User: The target is a bacterial DUF192 domain-containing protein: MLSPVLAKADCVNVRLGAAGEVYCLELADTGQAHKTGLQGRRSLSKFGGMLFVFPDDAPRVMWMKNTRMTLDIIFLDNEGTIRNLASRVSPSKIKLFSSARYVIELAGGTAEKLDLWPGDKVLLPHHQEGGS

The starting design is a 93-residue minibinder: QALEPDEFREAVQDSLEEYEEFEEELDSSSKATPANEKRFERLKKEFKEELREAKRAFKEGEGLSPEEKIEELIILAEFFNSAYEFYKRIINQ

A model of the two together, with the target as the first chain:
Amino acid sequence: MLSPVLAKADCVNVRLGAAGEVYCLELADTGQAHKTGLQGRRSLSKFGGMLFVFPDDAPRVMWMKNTRMTLDIIFLDNEGTIRNLASRVSPSKIKLFSSARYVIELAGGTAEKLDLWPGDKVLLPHHQEGGS
Amino acid sequence: QALEPDEFREAVQDSLEEYEEFEEELDSSSKATPANEKRFERLKKEFKEELREAKRAFKEGEGLSPEEKIEELIILAEFFNSAYEFYKRIINQ
Repeated sequence: MLSPVLAKADCVNVRLGAAGEVYCLELADTGQAHKTGLQGRRSLSKFGGMLFVFPDDAPRVMWMKNTRMTLDIIFLDNEGTIRNLASRVSPSKIKLFSSARYVIELAGGTAEKLDLWPGDKVLLPHHQEGGS
Repeated sequence: QALEPDEFREAVQDSLEEYEEFEEELDSSSKATPANEKRFERLKKEFKEELREAKRAFKEGEGLSPEEKIEELIILAEFFNSAYEFYKRIINQ
């Protein structure tokens, strides 16, 4: 029997970079999903990544514990503006600190390829829902 | 992965130790080019000053929550990220 529990679109589509390339980001919007992150991952799909969604713009601590690939980590404010980013972060003890409403994690090197910088604005599907 | 707030105090303590290790690595580095030497030395000096201030505030900030101490480190985070990224560029040349 066919099961509808496996949805084909398990991601949030986000346009990144000046060319507006569409990335399909896995959503982490619960405490457990935040704790899991990309733990155990050895690769991401070509236009894959993770979008962390928090209830507010507050201090965040991101860590690469048990992550098996290099990541770019991008911190975004309530408006989707890049506040800070770290490129090609390897698994290590170093934790990354920033205030953020959203965090995007991409395969290491992607932010450089897309020429992403602090101050750039990312249009997020959810950034307008609460009170745009 | 993102840490929960009840993990923040330990995370800050651990990260200050890691930043001290990075500081030692910066002190032993001599690979700046003439074009980058002044910027590298300025960033190294500023990193050391900010790290010293962060350590002092963390130890002397009795009554401050871990979140409040993290807020102090956010000003440093842009600086630490910039210094770290610049250092990686230098050592990869």

Where do they meet?

Model: The binder's first three residues make backbone hydrogen bonds with target His34, Val61 and Trp63. Its first helix rests against target Val61, Lys93, Ile94, Lys95 and Phe97, while its third helix covers target Pro59, Phe97 and Ser98 and hydrogen-bonds to Asn84 and Ser87. All structures and binding effects here are computed and would need experiments to confirm them.

User: Does Phe8Leu in the binder weaken its predicted binding?

Model: Yes, it is predicted to bind more weakly. Phe8, in the first helix, lies against target Val61. Leucine is smaller and may cover that hydrophobic spot less well, but the mutant's placement is too uncertain to tell. The starting design remains the current lead.

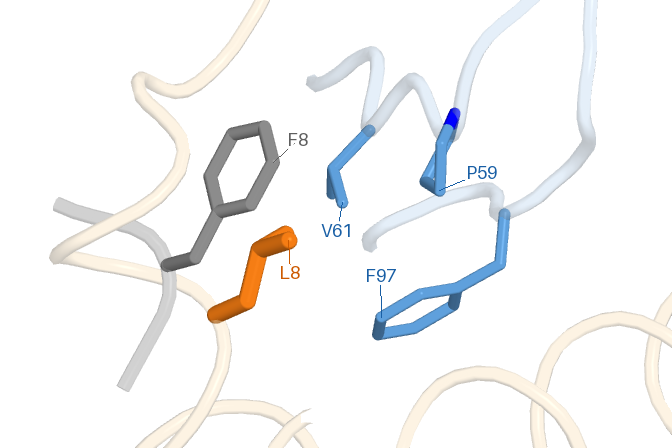
Phe8Leu near target Pro59, Val61 and Phe97, with the old side chain gray, the new one orange and target residues blue. These views use one predicted model apiece and draw its polar contacts as dashes; the text follows the consensus of the predictions, so the two can differ.

User: How would you rate Ala2Leu/Ile74Leu: helps, hurts, or neutral?

Model: Neutral, by prediction, so neither mutation is kept. Binder Ala2 nestles against target His34, Phe54 and Met62, with a backbone hydrogen bond to His34. Leu2 loses these contacts and only grazes target Pro59 and Arg60. In the third helix, Leu74 meets target Pro59 and Ser98 as isoleucine does. Binder Arg89 gains a contact with target Glu112, which may offset some of the loss.

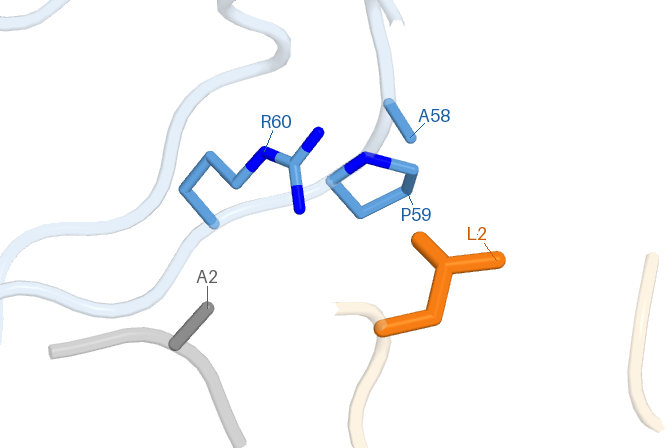
Ala2Leu near target Ala58, Pro59 and Arg60, with the old binder laid onto the new pose.

User: Choose one label for Glu85Gly/Lys88Glu: beneficial, detrimental, or neutral.

Model: The computed effect is neutral. Both original third-helix residues hydrogen-bond to target Ser87, and their replacements merely brush it. Meanwhile, binder Phe8 gains contact with target Pro59 and Arg60, and binder Glu78 with target Ser98. The bonds to Ser87 therefore seem replaceable in this design.

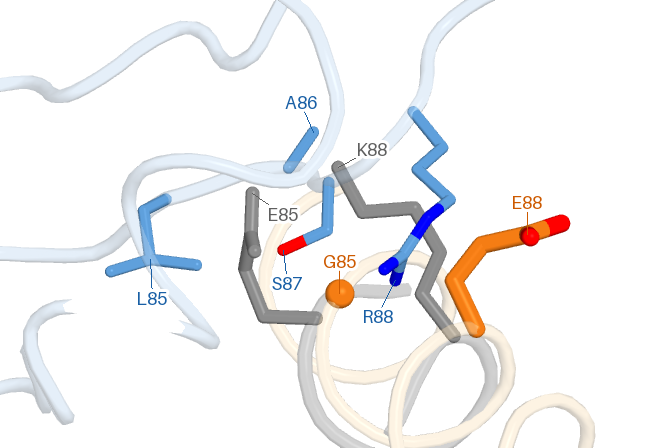
Glu85Gly/Lys88Glu near target Ser87 and Arg88, with the old binder overlaid on the new pose.

User: Is Phe8Met expected to increase affinity?

Model: No; essentially no change is expected. Methionine is long, flexible and hydrophobic, so it might stand in for the ring against target Val61, though there is no reliable model of its contacts.

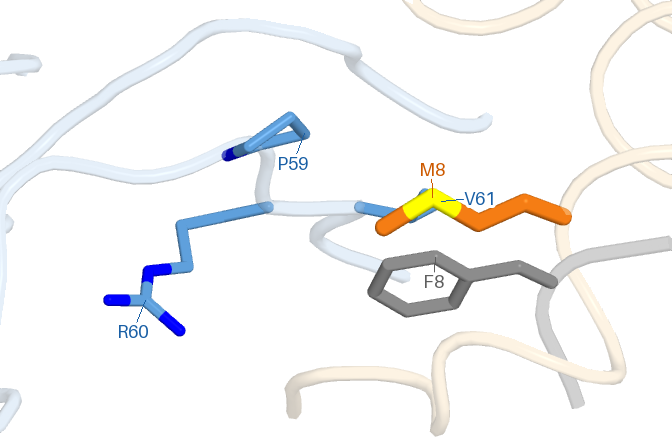
Phe8Met beside target Pro59, Arg60 and Val61.

User: Could Asn81Lys give the binder a tighter predicted hold?

Model: No, a looser hold is predicted. Asn81, in the third helix, hydrogen-bonds to target Asn84. A long, positively charged lysine may be a poor substitute for that compact amide, but where the mutant sits is unresolved.

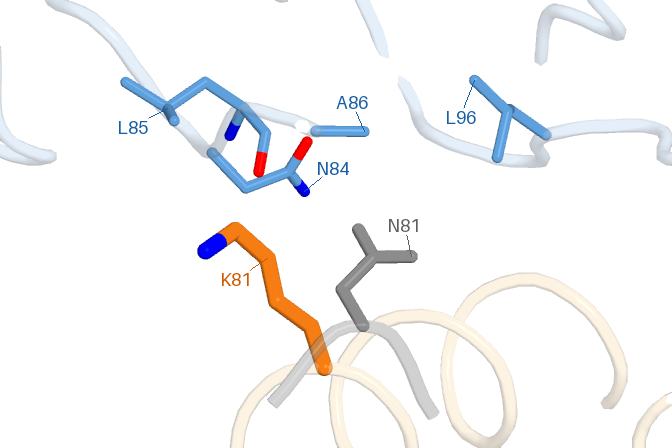
Asn81Lys with target Asn84, Leu85, Ala86 and Leu96.

User: Does the Asp14Glu mutant hold on more tightly in the models?

Model: Seemingly not; its modelled grip stays similar. Either acid at this first-helix position forms a salt bridge with target Lys95. Binder Glu18 gains a hydrogen bond to the backbone of target Ile94, while binder Asn81 loses its bond to target Asn84, plausibly an even trade.

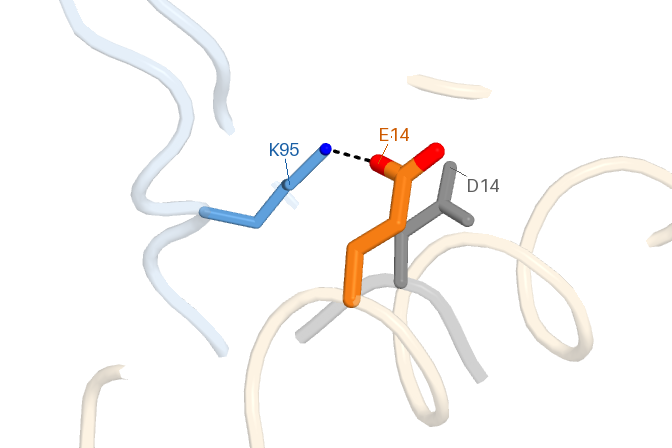
Asp14Glu beside target Lys95.

User: Is Asp6Ser predicted to make this a weaker binder?

Model: No, predicted binding is about unchanged. Asp6, early in the first helix, has no lasting contact with the target, so there may be little to lose. The mutant itself cannot be placed with confidence.

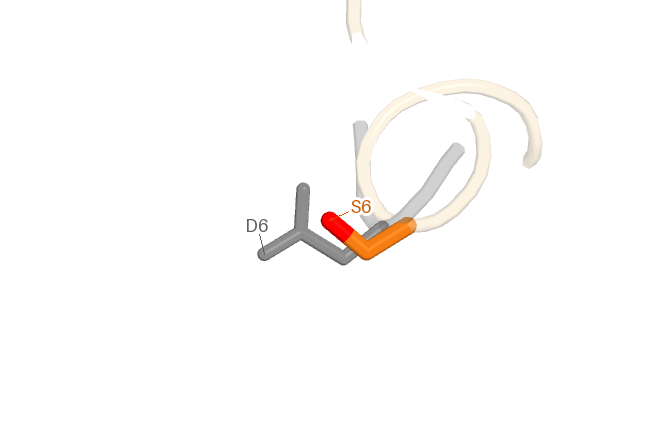
Asp6Ser, with no target residue close enough to draw.

User: Rate Lys88Tyr: helps, hurts, or neutral?

Model: Neutral in the predictions. The lysine's hydrogen bond to the backbone of target Ser87 disappears, and tyrosine finds no steady partner, although binder Arg89 now touches target Glu112. This again suggests that Lys88 is dispensable.

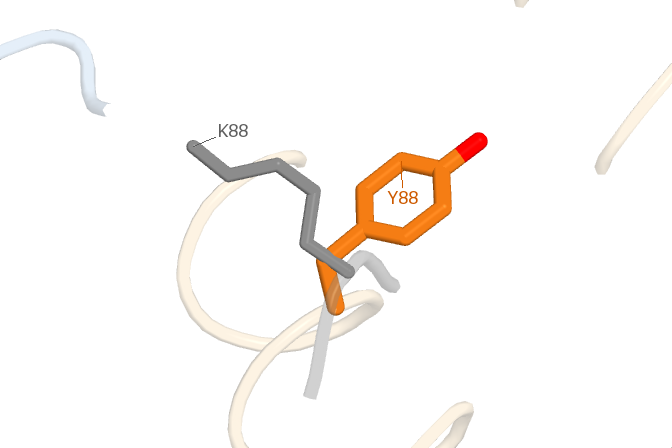
Lys88Tyr, with the old binder overlaid on the new pose and no target residue near enough to draw.

User: Which label fits Glu78Gln: beneficial, detrimental, or neutral?

Model: Neutral is the prediction, so the starting design is still the current lead. Glu78, in the third helix, only skims target Arg83 and Asn84, and glutamine skims just Asn84. Binder Glu85 adds some packing against target Ser87. The charge at position 78 appears to matter little in this arrangement.

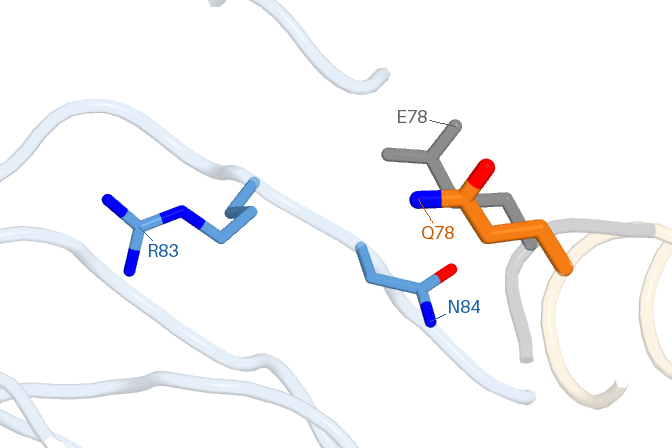
Glu78Gln near target Arg83 and Asn84.

User: Is Phe80Tyr expected to increase affinity?

Model: Yes, a large increase is expected, and this mutant becomes the current lead. Phe80, in the third helix, has no stable target contact, and tyrosine only just reaches target Lys93. Elsewhere, binder Glu78 now packs against target Ser98 and hydrogen-bonds to it and to the backbone of Ser99. Binder Asp14 loses its salt bridge to target Lys95, and binder Ser15 leaves target Phe97. The added hydroxyl may suit a polar interface edge, but its own slight contact does not explain so large a gain.

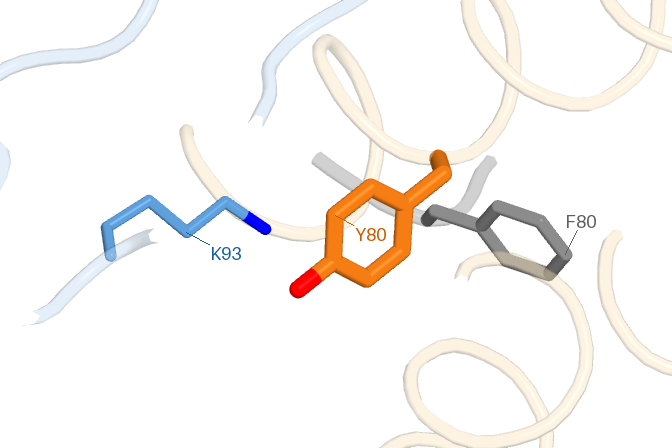
Phe80Tyr beside target Lys93.

User: Could Glu85His tighten the current lead's modelled hold?

Model: No, a much looser hold is predicted. In the current lead, Glu85 rests on target Leu85 and hydrogen-bonds to both the side chain and backbone of target Ser87. A histidine ring may fit poorly there, though the mutant has no dependable pose. Glycine is tolerated in the earlier double mutant, so lost bonds may not be the whole explanation.

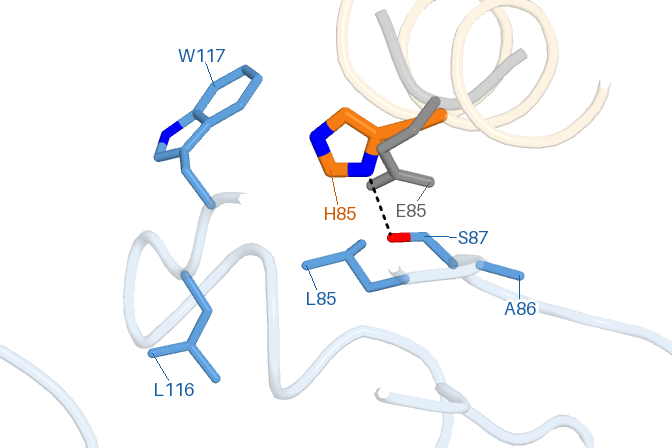
Glu85His near target Leu85, Ala86 and Ser87.

User: Does the Glu72Lys/Ile74His mutant hold on more tightly in the predictions?

Model: Seemingly yes; its predicted grip is tighter, and both mutations join Phe80Tyr in the current lead. Binder position 72 makes no steady target contact with either residue. Ile74 lies against target Pro59, Phe97 and Ser98, whereas His74 meets target Phe75 and Asn84 and hydrogen-bonds to the backbone of Phe97.

The binder shifts, bringing its Ser15 onto target Phe97 and its Ile70 onto Phe97 and Ser98, while its Ala77 leaves Phe97 and its Glu78 leaves Ser98. Histidine's ability both to pack and to hydrogen-bond is a plausible contributor, but the effects of the two mutations cannot be separated.

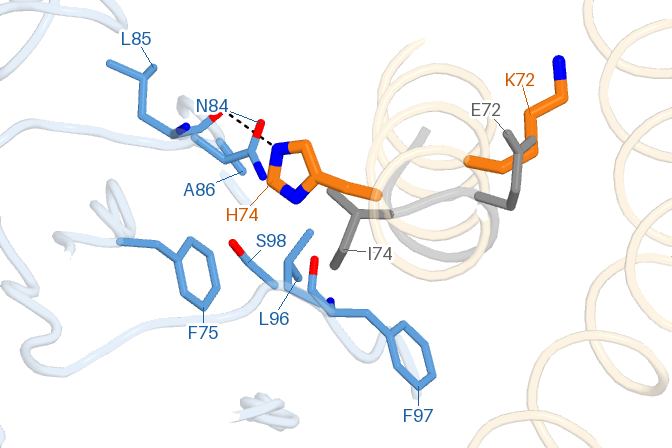
Glu72Lys/Ile74His with target Phe75, Asn84 and Phe97, the old binder overlaid on the new pose.

User: Does Gln1Gly weaken predicted binding?

Model: Yes, it is predicted to be far weaker. At the binder's tip, Gln1 lies against target Lys35 and Gln39 and hydrogen-bonds to the backbones of target Lys35 and Trp63. Glycine removes the side chain and adds flexibility, which could unfasten this end, although no trustworthy pose shows what happens.

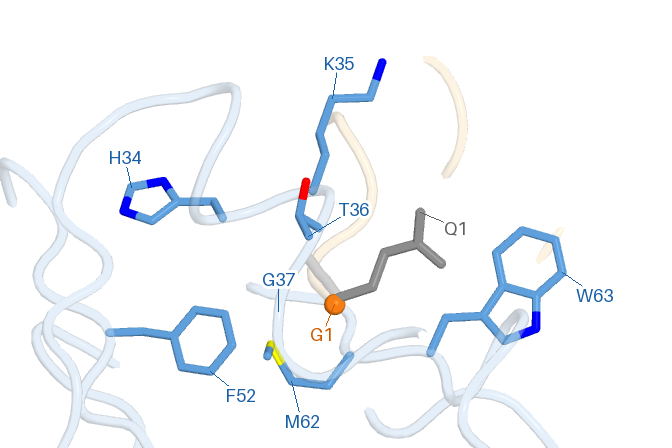
Gln1Gly near target His34, Lys35, Met62 and Trp63.

User: Rate Phe8Tyr: helps, hurts, or neutral?

Model: It hurts predicted binding badly. In the current lead, Phe8 sits among target Pro59, Val61 and Phe97. Tyrosine hydrogen-bonds to the Pro59 backbone but packs only against Val61. The binder moves, so its Leu3 leaves target Lys95 and its Ile70 leaves target Phe97 and Ser98. Some contacts form, including a salt bridge from binder Asp14 to target Lys95, but accommodating the hydroxyl seems to cost more in hydrophobic packing than it returns.

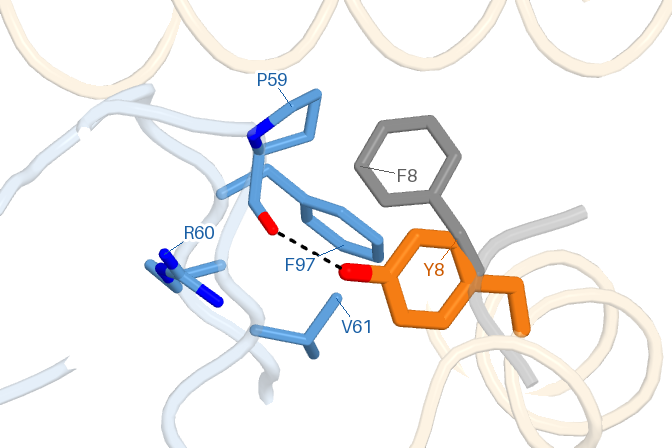
Phe8Tyr with target Pro59, Arg60, Val61 and Phe97.

User: Choose one label for Phe8Tyr/Ile70Val: beneficial, detrimental, or neutral.

Model: Strongly detrimental, as computed. Tyr8 again bonds to the backbone of target Pro59, and it touches Pro59, Arg60 and Val61 but not Phe97. The shorter Val70 loses isoleucine's contacts with target Pro59, Phe97 and Ser98. As the pose changes, binder Leu73 also leaves target Phe97, though binder Ala77 and Asn81 reach it. Since Phe8Tyr alone also fares far worse, valine's own effect is unclear.

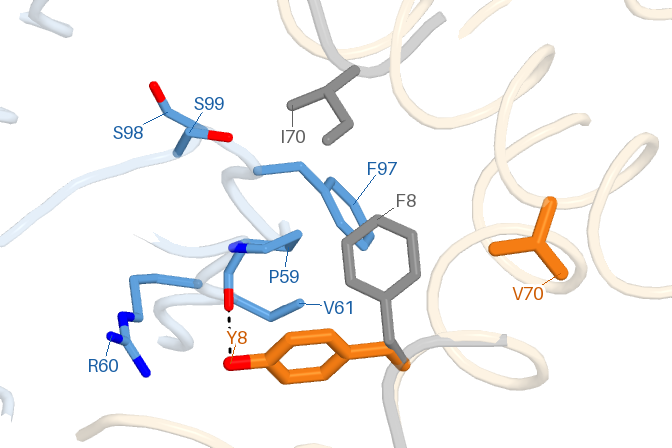
Phe8Tyr/Ile70Val near target Pro59, Val61, Phe97 and Ser98.

User: Is Glu18Thr expected to raise affinity?

Model: No; a large decrease is expected. Glu18, in the first helix, lies against target Lys93, while threonine touches target Ile94 instead. The binder repositions, separating its Ile70, Glu71 and His74 from target Ser98, Asn84 and Phe75, respectively. A long acidic side chain beside the lysine may help maintain an orientation that a short, branched one does not.

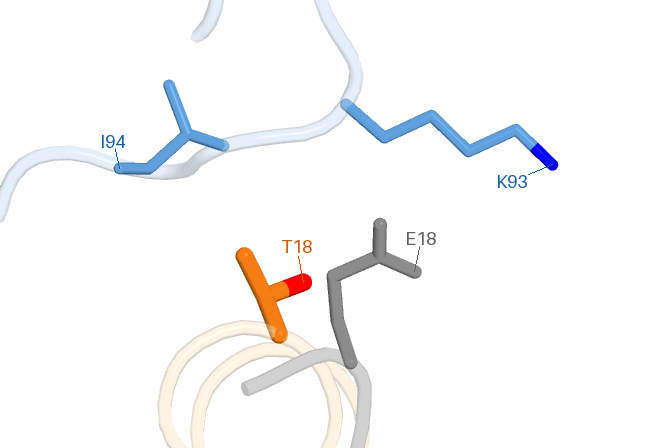
Glu18Thr beside target Lys93 and Ile94.

User: Could Ala77Ser give a tighter computed hold?

Model: Yes, a tighter hold is predicted, and the mutation is added to the current lead. Ala77, in the third helix, only grazes target Ile94, Lys95 and Leu96. Serine settles against target Leu96 and Phe97, while binder Ala11 and Ile70 lose contact with Phe97. No new hydrogen bond appears, so the benefit may come from a slightly larger side chain fitting more closely.

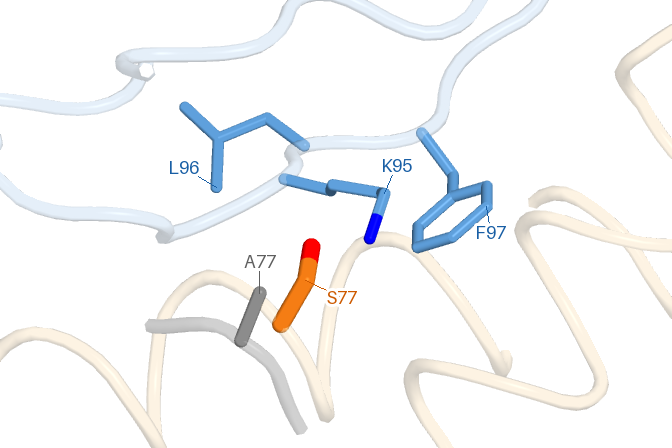
Ala77Ser with target Lys95, Leu96 and Phe97.

User: Does the Asn81Met mutant hold on more tightly in the models?

Model: Seemingly not; its modelled grip loosens greatly. In the current lead, Asn81 hydrogen-bonds to the backbones of target Arg88 and Ser90 and touches Val89 and Ile94. Methionine cannot replace those bonds, and it lies against target Phe75, Asn84, Ala86 and Leu96 in a shifted pose. The first helix gains contacts with target Ile94 and Lys95, but binder Phe8 leaves target Phe97. Together with Asn81Lys, this suggests a preference for a short amide.

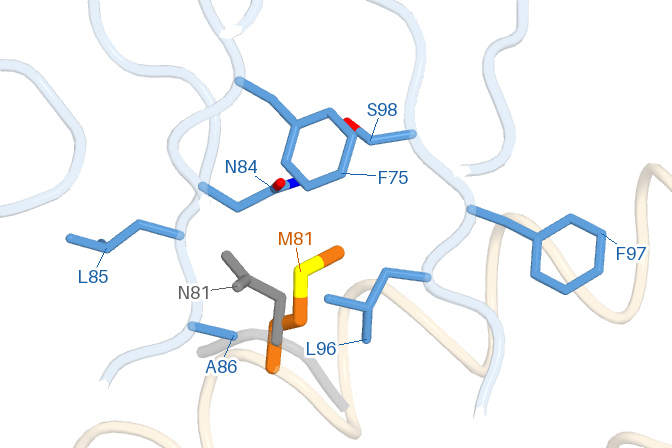
Asn81Met near target Phe75, Asn84, Ala86 and Leu96, with the old binder overlaid on the new pose.

User: Is Ser82Lys predicted to make this a weaker binder?

Model: Yes, far weaker by prediction, so the current lead stands. Neither serine nor lysine at this third-helix position makes sustained contact with the target, and the contacts do not explain the drop.

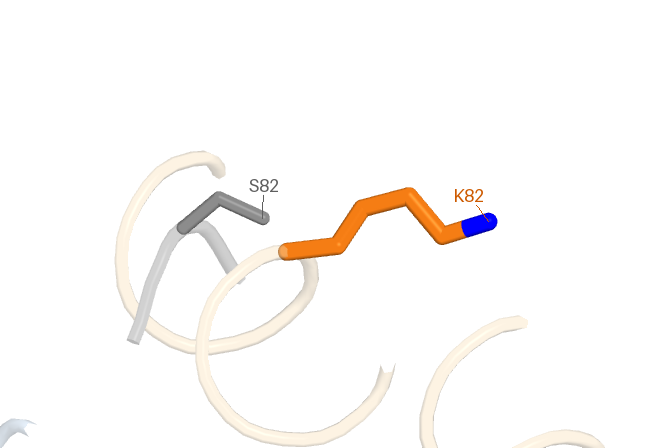
Ser82Lys, with the old binder overlaid on the new pose and no target residue near enough to draw.

User: Which design comes out best overall?

Model: The one carrying Glu72Lys/Ile74His/Ala77Ser/Phe80Tyr, which has a confidently modelled interface and is predicted to bind far better than the start.

Its sequence is: QALEPDEFREAVQDSLEEYEEFEEELDSSSKATPANEKRFERLKKEFKEELREAKRAFKEGEGLSPEEKIEKLHILSEFYNSAYEFYKRIINQ

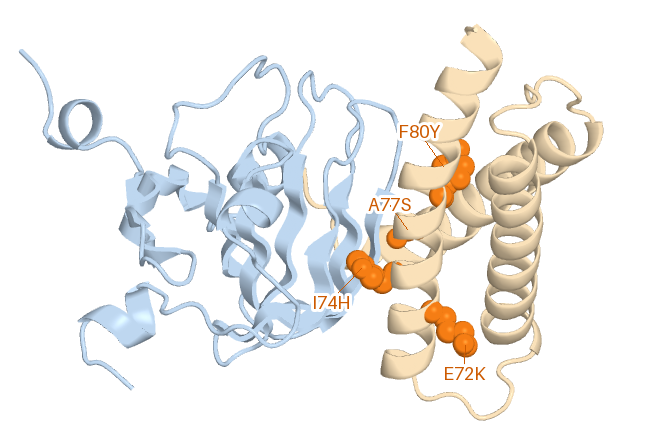
The final complex, with the target pale blue, the binder pale orange and side chains that differ from the start as orange spheres.

User: What does this target want from a binder?

Model: The predictions favor an extended binder tip that pairs with the backbone of target His34, Val61 and Trp63, with glutamine rather than glycine at position 1. They also favor hydrophobic cover for target Pro59, Val61 and Phe97, supplied by binder Phe8, Ala11, Val12, Ile70 and Leu73. At position 8, methionine is tolerated in the starting design, while leucine and especially tyrosine are best avoided.

Along the third helix, they favor polar side chains that fit closely: a small serine at 77 against target Leu96 and Phe97, tyrosine at 80 beside target Ile94, asparagine at 81 bonding to the backbone of target Arg88 and Ser90, and glutamate at 85 bonding to target Ser90. Histidine at 74 reaches the backbone of target Phe97, though its benefit is seen only together with binder Lys72.

The predictions disfavor lysine or methionine at binder position 81, histidine at 85, threonine at 18 and lysine at 82. As Phe8Tyr suggests, they also disfavor gaining a hydrogen bond at the price of established hydrophobic packing around target Phe97.